Scientist: A methionine on one of the target's helices lies against a cluster of binder side chains. The target is a bacterial response regulatory domain-containing protein, and the design is a helical minibinder of 94 residues.

Target: MSDTSSIRILTVDDHKMFREGLAMVLATQPDMDLVAQATNGREAIQQFRQHRPDITLMDLQMPEMNGLQAMVAIRKEFPDAKIIILTTYESDVGDALKLGARAYLLKTQLDKELLGTIRAVQAGPGS

Starting binder: DIEEIEEELDEEFEELKKLAQEIAKRKHVPKEKKKKFYELLLQFAIAFFLLFRVEERRDRGGGDEETEEVIERLIERLRRIAEKFFRLFKKLKQ

Predicted structure:
Amino acid sequence: MSDTSSIRILTVDDHKMFREGLAMVLATQPDMDLVAQATNGREAIQQFRQHRPDITLMDLQMPEMNGLQAMVAIRKEFPDAKIIILTTYESDVGDALKLGARAYLLKTQLDKELLGTIRAVQAGPGS
Amino acid sequence: DIEEIEEELDEEFEELKKLAQEIAKRKHVPKEKKKKFYELLLQFAIAFFLLFRVEERRDRGGGDEETEEVIERLIERLRRIAEKFFRLFKKLKQ
């Protein structure tokens, strides 16, 4: 009855194969529910408004509106939004954290770190 | 021809995806084994993304021998991930 603790997830990435890989890994977890996918920053804002996810996985490097811009826009409207930034380079991490990301993940580490990070961010500070 | 190789790799990903979905439907396969197949798919997707980024950089200002070596290494890694997937899949059928 009370399987209401599913973590509702939005993924944002403009690369089809990468989005599909994320979706399949998330699907292996009974406590996680991929509620929407977006392919760019503007779509991410629209999907966030519509689905109000618990966790947003946000790629930084997208055309037109990058992931930092999308994160700032979402957090301006939804200050409690929990956004995990996905990035290729560690040099991007400082800006993401200063602008309000709850965590970051290097794409090269996702196969090992994704699920634990999602759960840690959902649980909140102090873990 | 990098474009031809990438097309082959994309088709291979689609095949691996179909197999992983079929494995997911099998109740006799433990969850940890099912998870391994999806992890390999994510590893493949990551390596393909990296290949895409290296090619993008090359196109914008300079491939050299080191860049081509990285491309070759990423292609080899992609193929090795697929081979590992198929080896694990064959073990399930036995």
């Amino acid at each position: 009855m009370s399987d209401t603790s599913s973590i509702r997830i939005l993924t944002v990435d403009d690369h089809k194969m990468f989005r599909e890989g994320l979706a399949m890994v998330l699907a292996t977890q009974p406590d996680m529910d991929l509620v929407a996918q977006a392919t760019n920053g503007r779509e991410a804002i629209q999907q966030f408004r519509q689905h109000r996810p618990d966790i947003t996985l946000m790629d930084l490097q997208m055309p037109e509106m990058n992931g930092l811009q999308a994160m700032v826009a979402i957090r301006k409207e939804f200050p409690d939004a929990k956004i995990i930034i996905l990035t290729t380079y560690e040099s991007d991490v400082g800006d993401a954290l200063k602008l309000g990301a709850r965590a970051y993940l290097l794409k090269t580490q996702l196969d090992k770190e994704l699920l634990g990070t999602i759960r840690a961010v959902q649980a909140g500070p102090g873990s | 021809d990098i474009e031809e190789i990438e097309e082959e790799l994309d088709e291979e990903f689609e095949e691996l995806k179909k197999l992983a979905q079929e494995i997911a439907k099998r109740k006799h396969v433990p969850k940890e084994k099912k998870k391994k197949f999806y992890e390999l798919l994510l590893q493949f997707a990551i390596a393909f993304f990296l290949l895409f980024r290296v090619e993008e950089r090359r196109d914008r200002g300079g491939g050299d021998e080191e860049t081509e070596e990285v491309i070759e290494r990423l292609i080899e890694r992609l193929r090795r991930i697929a081979e590992k997937f198929f080896r694990l899949f064959k073990k399930l059928k036995q």

What surrounds that methionine?

Colleague: The target's Met17 shares a helix with Gly21, Met24 and Val25, and the site also includes Lys107, Asp111 and the loop residue Thr88. The binder's second helix makes most of the contacts, helped by its first. Every structure and binding effect here is computed, not measured. Each trial alters the best design so far, the parent.

Scientist: Which better describes the F49E variant, a stronger binder than the starting design or a weaker one?

Colleague: A much stronger one, as predicted, so it becomes the parent. Like the phenylalanine, Glu49 on the second helix lies against the target's His15 and Lys107, but it adds a salt bridge to that lysine. The binder's Arg53 also pairs with the target's Asp14 and Asp59. These pairings apparently outweigh placing a glutamate near the target's aspartates.

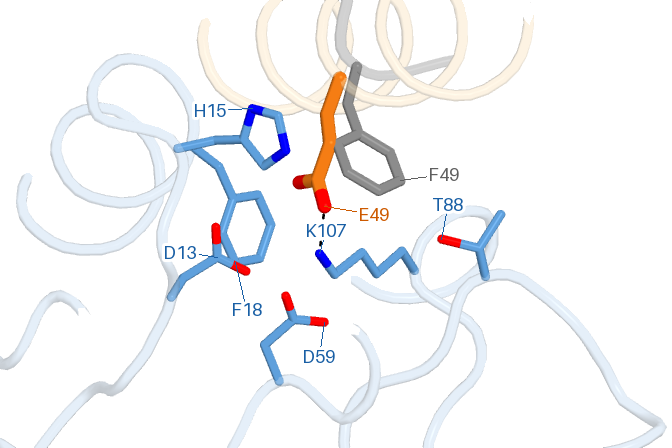
F49E near the target's His15, Asp59 and Lys107, with the old side chain gray, the new one orange and target residues blue. The close-ups each come from a single predicted structure, whose polar contacts are dashed; the text follows the consensus of the predictions, so the two can differ.

Scientist: Is L41F expected to keep, gain or lose binding?

Colleague: It is likely to lose a great deal, so the parent stays. The binder's Leu41 rests on the target's Met24, and the ring reaches Gly21 too. However, the binder's Phe44 loses the target's Met17, and its Phe13 loses Glu20. The extra bulk may pry neighboring contacts apart.

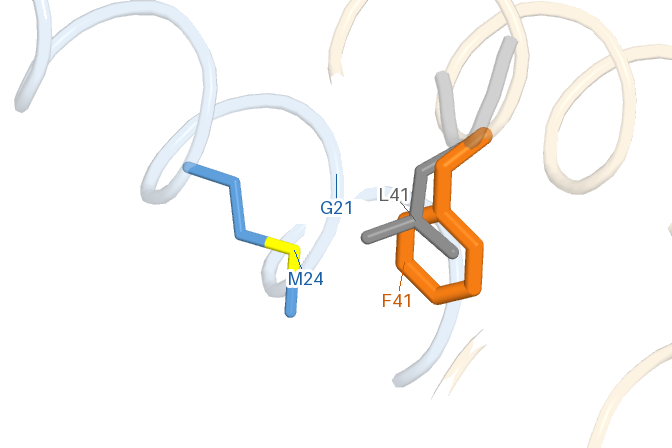
L41F beside the target's Gly21 and Met24.

Scientist: Is the version with F13Y and Y38W a better binder than the parent?

Colleague: No, it is predicted to be far poorer and is dropped. Tyr13, on the first helix, adds hydrogen bonds to the target's Glu20 and Met17 backbone, while Trp38 keeps the tyrosine's contacts with Met24 and Thr28. Elsewhere, the binder's Leu42 loses the target's Leu22, and its Gln43 packs less against Asp111. The larger rings may disturb the fit, but neither can be blamed alone.

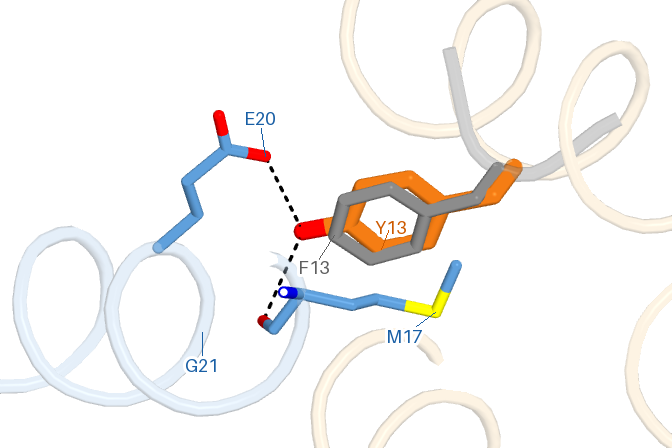
F13Y beside the target's Met17, Glu20 and Gly21.

Scientist: What is your best estimate for I46V with F48V: does it strengthen, weaken or preserve binding?

Colleague: It strengthens binding, by this estimate, and both substitutions carry forward. Val46 keeps the target's Phe18 and Lys107 and adds Thr108, while Val48 still touches Met17. The binder's Ala45 and Leu50 now reach the target's Phe18 and Thr88, although Arg53 loses its bridge to Asp14. Together, the smaller side chains may let the second helix settle closer.

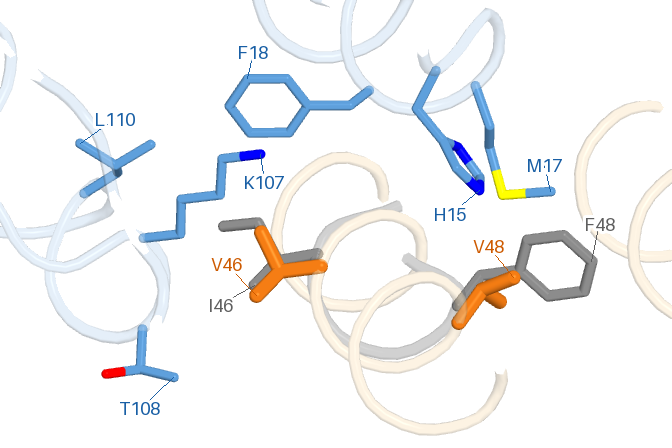
I46V and F48V near the target's Met17, Phe18, Lys107 and Thr108.

Scientist: Does A45S make a stronger binder or a weaker one?

Colleague: Neither; predicted binding is equivalent, and the parent keeps alanine. Both side chains sit against the target's Met17 and Phe18. Serine is probably small enough to fit, but its hydroxyl gains no hydrogen bond to the target.

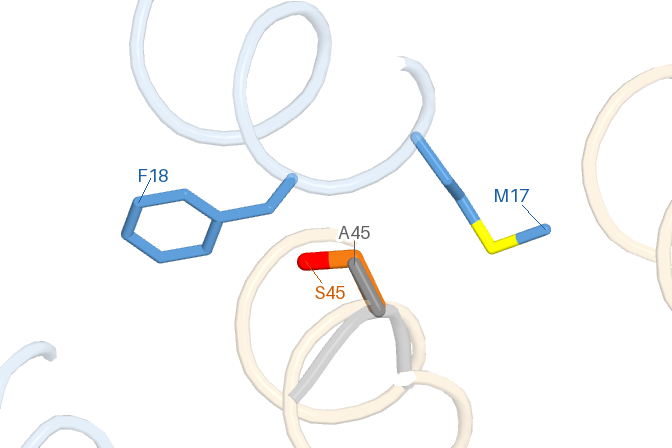
A45S against the target's Met17 and Phe18.

Scientist: Should F13Y, Y38H, L42Y and V46L together keep, gain or lose binding?

Colleague: They are expected to lose heavily and are discarded. The variant has no reliable modelled placement, so its contacts are unknown. In the parent, Leu42 nestles among the target's Phe18, Gly21, Leu22 and Val25, with Val46 also on Phe18. Enlarging both could crowd that patch, though the other substitutions may contribute.

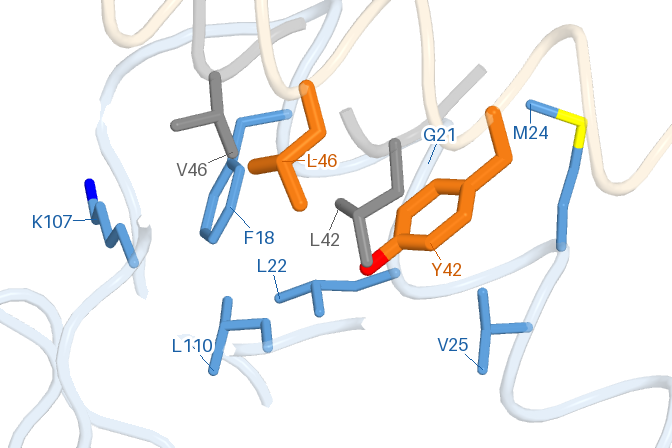
L42Y and V46L with the target's Phe18, Gly21, Leu22, Val25 and Lys107.

Scientist: Does combining F13Y, E14L, F44I and E49F give a better binder?

Colleague: No, a far poorer one in the prediction, and the parent stands. How it would sit on the target is uncertain. Restoring Phe49 removes the charge that pairs with the target's Lys107, a plausible cost given the first trial. The binder's Phe13 and Phe44, both on the target's Met17, also change, so the cause isn't isolated.

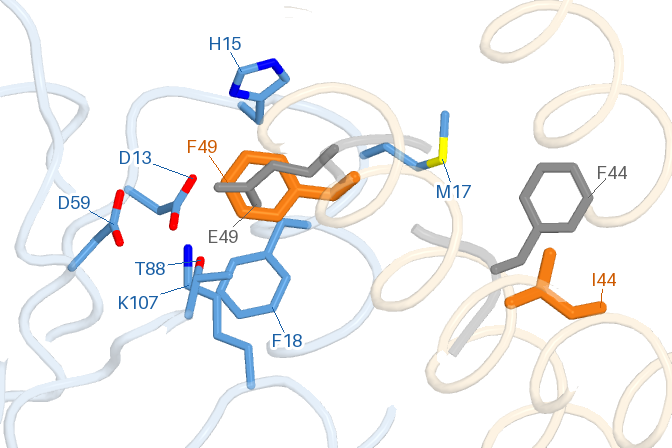
E49F and F44I with the target's His15, Met17 and Lys107.

Scientist: Would Y38L, L50F and R53Y strengthen, weaken or preserve binding?

Colleague: They weaken it, by this estimate, and are left behind. The binder's Tyr38 spans the target's Met24, Val25 and Thr28, whereas leucine touches only Met24. Phe50 and Tyr53 both reach the target's Tyr89, but Arg53's hydrogen bond to Gln61 disappears. The added aromatic packing seemingly fails to cover the losses.

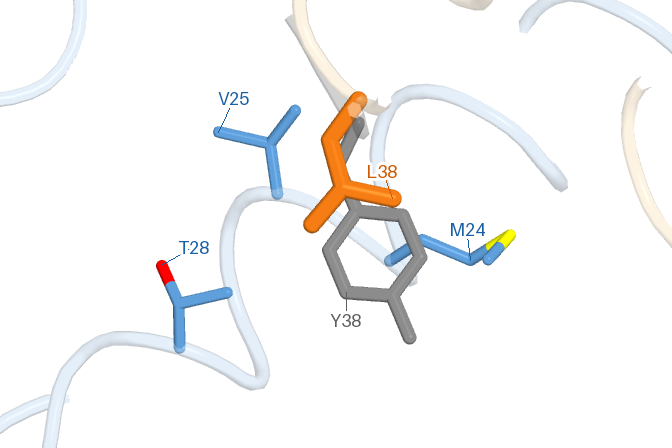
Y38L beside the target's Met24, Val25 and Thr28.

Scientist: With E39N and L41I, is the binder stronger or weaker?

Colleague: Neither, according to the prediction, so the parent is unchanged. Glu39 only grazes the target, while neutral Asn39 packs against its Asp111. Ile41, the same size as leucine, keeps the target's Met24. The binder's Gln43 trades a hydrogen bond to Asp111 for one to the Lys107 backbone, perhaps an even exchange.

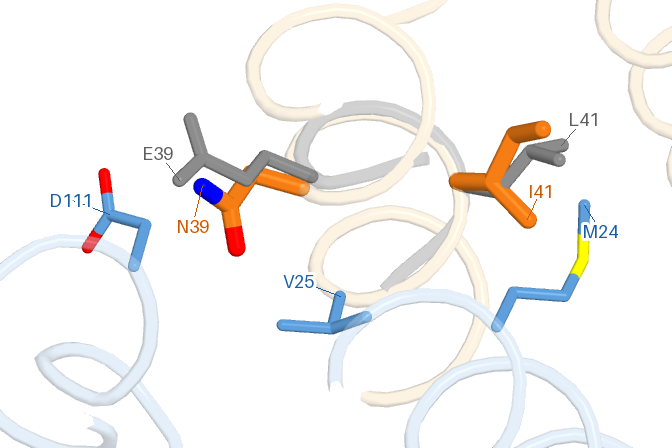
E39N and L41I near the target's Met24, Val25 and Asp111.

Scientist: Is E39Q with Q43N expected to keep, gain or lose binding?

Colleague: It is likely to keep it, and the pair isn't adopted. Gln39 gains a hydrogen bond to the backbone of the target's Asp111, and Asn43 bonds to that aspartate as Gln43 does. The extra bond brings no evident benefit, possibly because water competes for such polar groups.

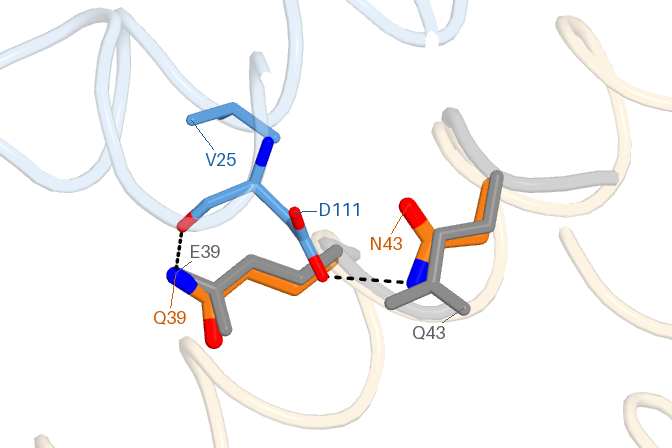
Q43N and E39Q near the target's Val25 and Asp111.

Scientist: Is the version with K35L, E39N, R53Q and L78T a better binder?

Colleague: Yes, it is predicted to be better and becomes the parent. Lys35 touches only the target's Thr28, while Leu35 adds the nonpolar Val25 and Leu115. Arg53 bonds to the target's Gln61 but lies near the like-charged Lys107; neutral Gln53 instead hydrogen-bonds to Thr88 and Tyr89. Asn39 packs on the target's Asp111, and Thr78, on the third helix, makes no lasting contact. Positions 35 and 53 offer plausible explanations, but neither is tested alone.

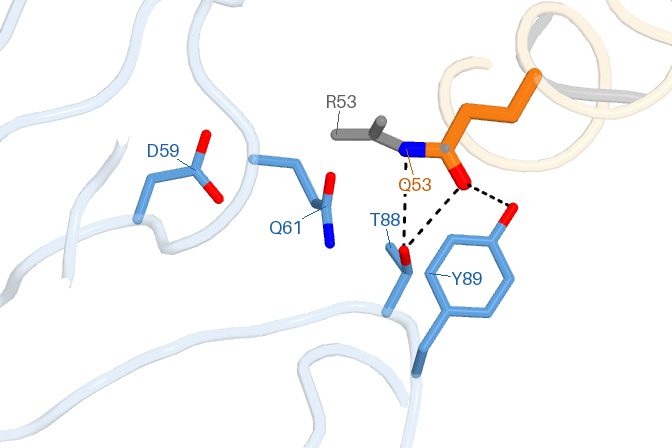
R53Q among the target's Asp59, Gln61, Thr88 and Tyr89.

Scientist: What is your estimate for K17R, L35M, Y38E and V48L together?

Colleague: They weaken predicted binding sharply, and none is kept. The binder's Arg17 lacks the lysine's salt bridge to the target's Glu20. Met35 scarcely reaches the target, and Glu38 keeps Thr28 but loses Met24 and Val25. Leu48 still meets the target's Met17. Thinner nonpolar packing and a charge beside that greasy patch may both hurt.

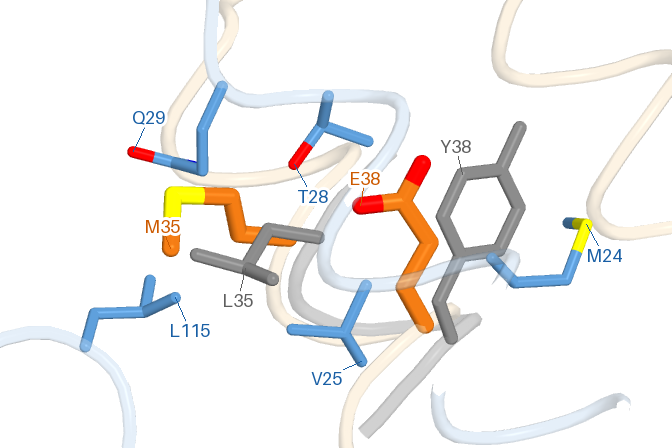
Y38E and L35M near the target's Met24, Val25, Thr28 and Leu115.

Scientist: Do K34R, Y38A and K93T make a stronger binder or a weaker one?

Colleague: A stronger one, as modelled, and all three carry forward. Ala38 keeps the target's Met24 and Val25 without a ring, giving up Thr28, which Arg34 just brushes. Position 93 has no steady contact before or after. The binder's Leu41 now reaches the target's Gly21, and its Gln21 reaches Met24. Removing bulk may allow a closer fit, though alanine's share isn't isolated.

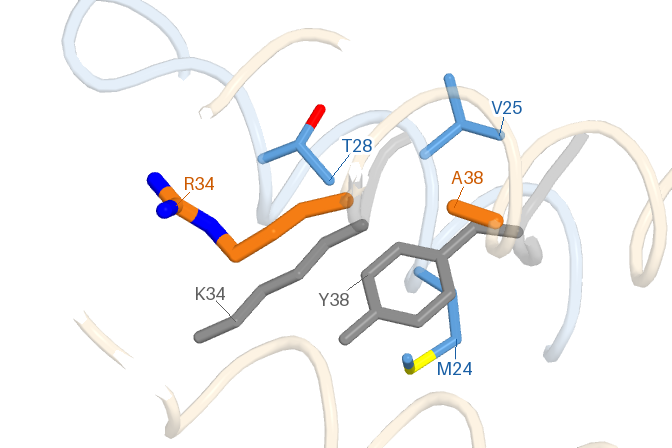
Y38A and K34R beside the target's Met24, Val25 and Thr28.

Scientist: Should F86K with F89Y keep, gain or lose binding?

Colleague: It is expected to keep it, and the parent stays. Both positions lie on the binder's third helix and make no sustained target contact in either version, which probably explains the indifference.

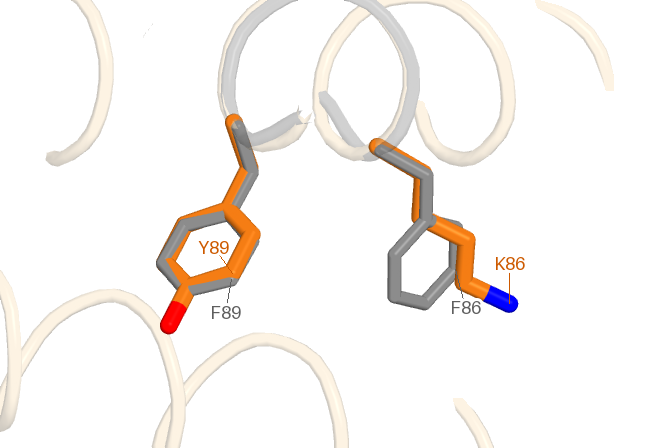
F86K and F89Y, with no target residue near enough to draw.

Scientist: Is the Q43K version a better binder than the parent?

Colleague: No, they are predicted to be on par, so glutamine remains. Lys43 forms a salt bridge with the target's Asp111 but gives up Gln43's packing on Thr108 and hydrogen bond to the Lys107 backbone. The gain and losses appear to cancel.

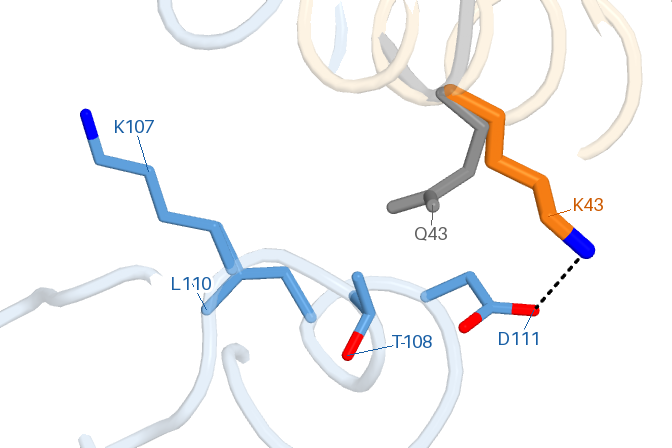
Q43K near the target's Lys107, Thr108 and Asp111.

Scientist: Would F13I with L42R strengthen, weaken or preserve binding?

Colleague: It weakens binding greatly, by this estimate, and is set aside. No dependable bound arrangement emerges. The parent's Leu42 fills a nonpolar patch on the target, from Phe18 to Leu110, where burying a long, charged arginine would probably be costly. Replacing the binder's Phe13, which covers the target's Met17, may matter too.

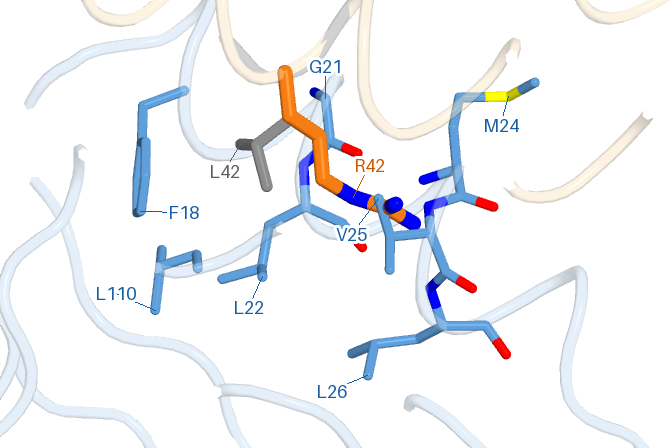
L42R laid onto the parent's pose, among the target's Phe18, Gly21, Leu22, Val25 and Leu110.

Scientist: With L50E, R79K and F89Y, is the binder stronger or weaker?

Colleague: Neither; predicted binding is about the same, and the parent is retained. Glu50 keeps leucine's contact with the target's Thr88 and hydrogen-bonds to its Tyr89, but the binder's Gln53 loses its own bond to that tyrosine. One bond seemingly replaces another. Binder positions 79 and 89 have no steady target contact.

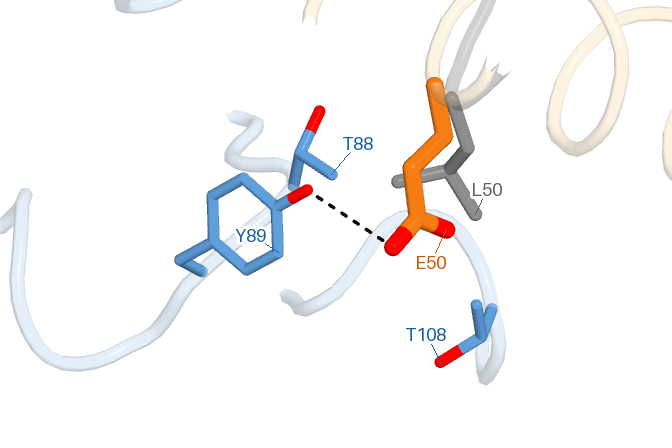
L50E near the target's Thr88, Tyr89 and Thr108.

Scientist: Which design is best overall?

Colleague: The one carrying K34R, K35L, Y38A, E39N, I46V, F48V, F49E, R53Q, L78T and K93T. It is predicted to bind far better than the start, with a confidently modelled interface.

Final binder: DIEEIEEELDEEFEELKKLAQEIAKRKHVPKEKRLKFANLLLQFAVAVELLFQVEERRDRGGGDEETEEVIERLIERTRRIAEKFFRLFKKLTQ

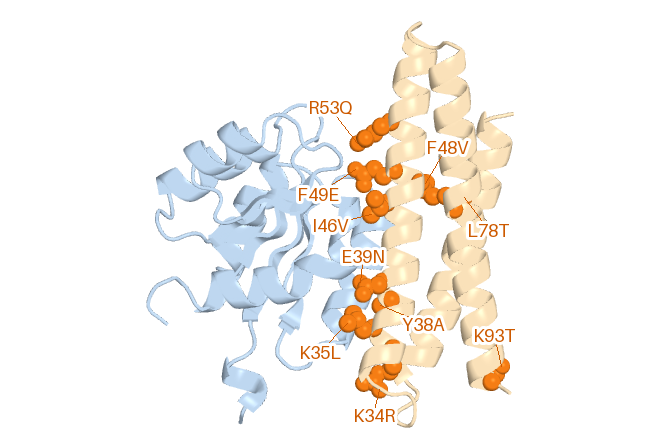
The final complex, with the target pale blue, the binder pale orange and side chains that differ from the start as orange spheres.

Scientist: What does this target want from a binder?

Colleague: The predictions favor a helix with compact, nonpolar side chains in the middle and polar partners around them. The binder's Leu42 fills the patch formed by the target's Phe18, Gly21, Leu22, Val25 and Leu110, flanked by Ala38, Leu41 and Val46. Binder residues Phe13, Ala45 and Val48 cover the target's Met17, and Leu35 reaches its Leu115.

The clearest single gain is a glutamate at binder position 49, facing the target's Lys107. Gln53 suits the target's Thr88 and Tyr89 loop, while positions 39 and 43 accept several polar side chains near its Asp111. The third helix contributes no steady contacts.

The predictions argue against phenylalanine at 41 or 49. Less certainly, since these come in combinations, they disfavor replacing Phe13, putting tyrosine or arginine at 42, and putting tryptophan or glutamate at 38. An added hydrogen bond or salt bridge tends to bring little when it displaces an existing one.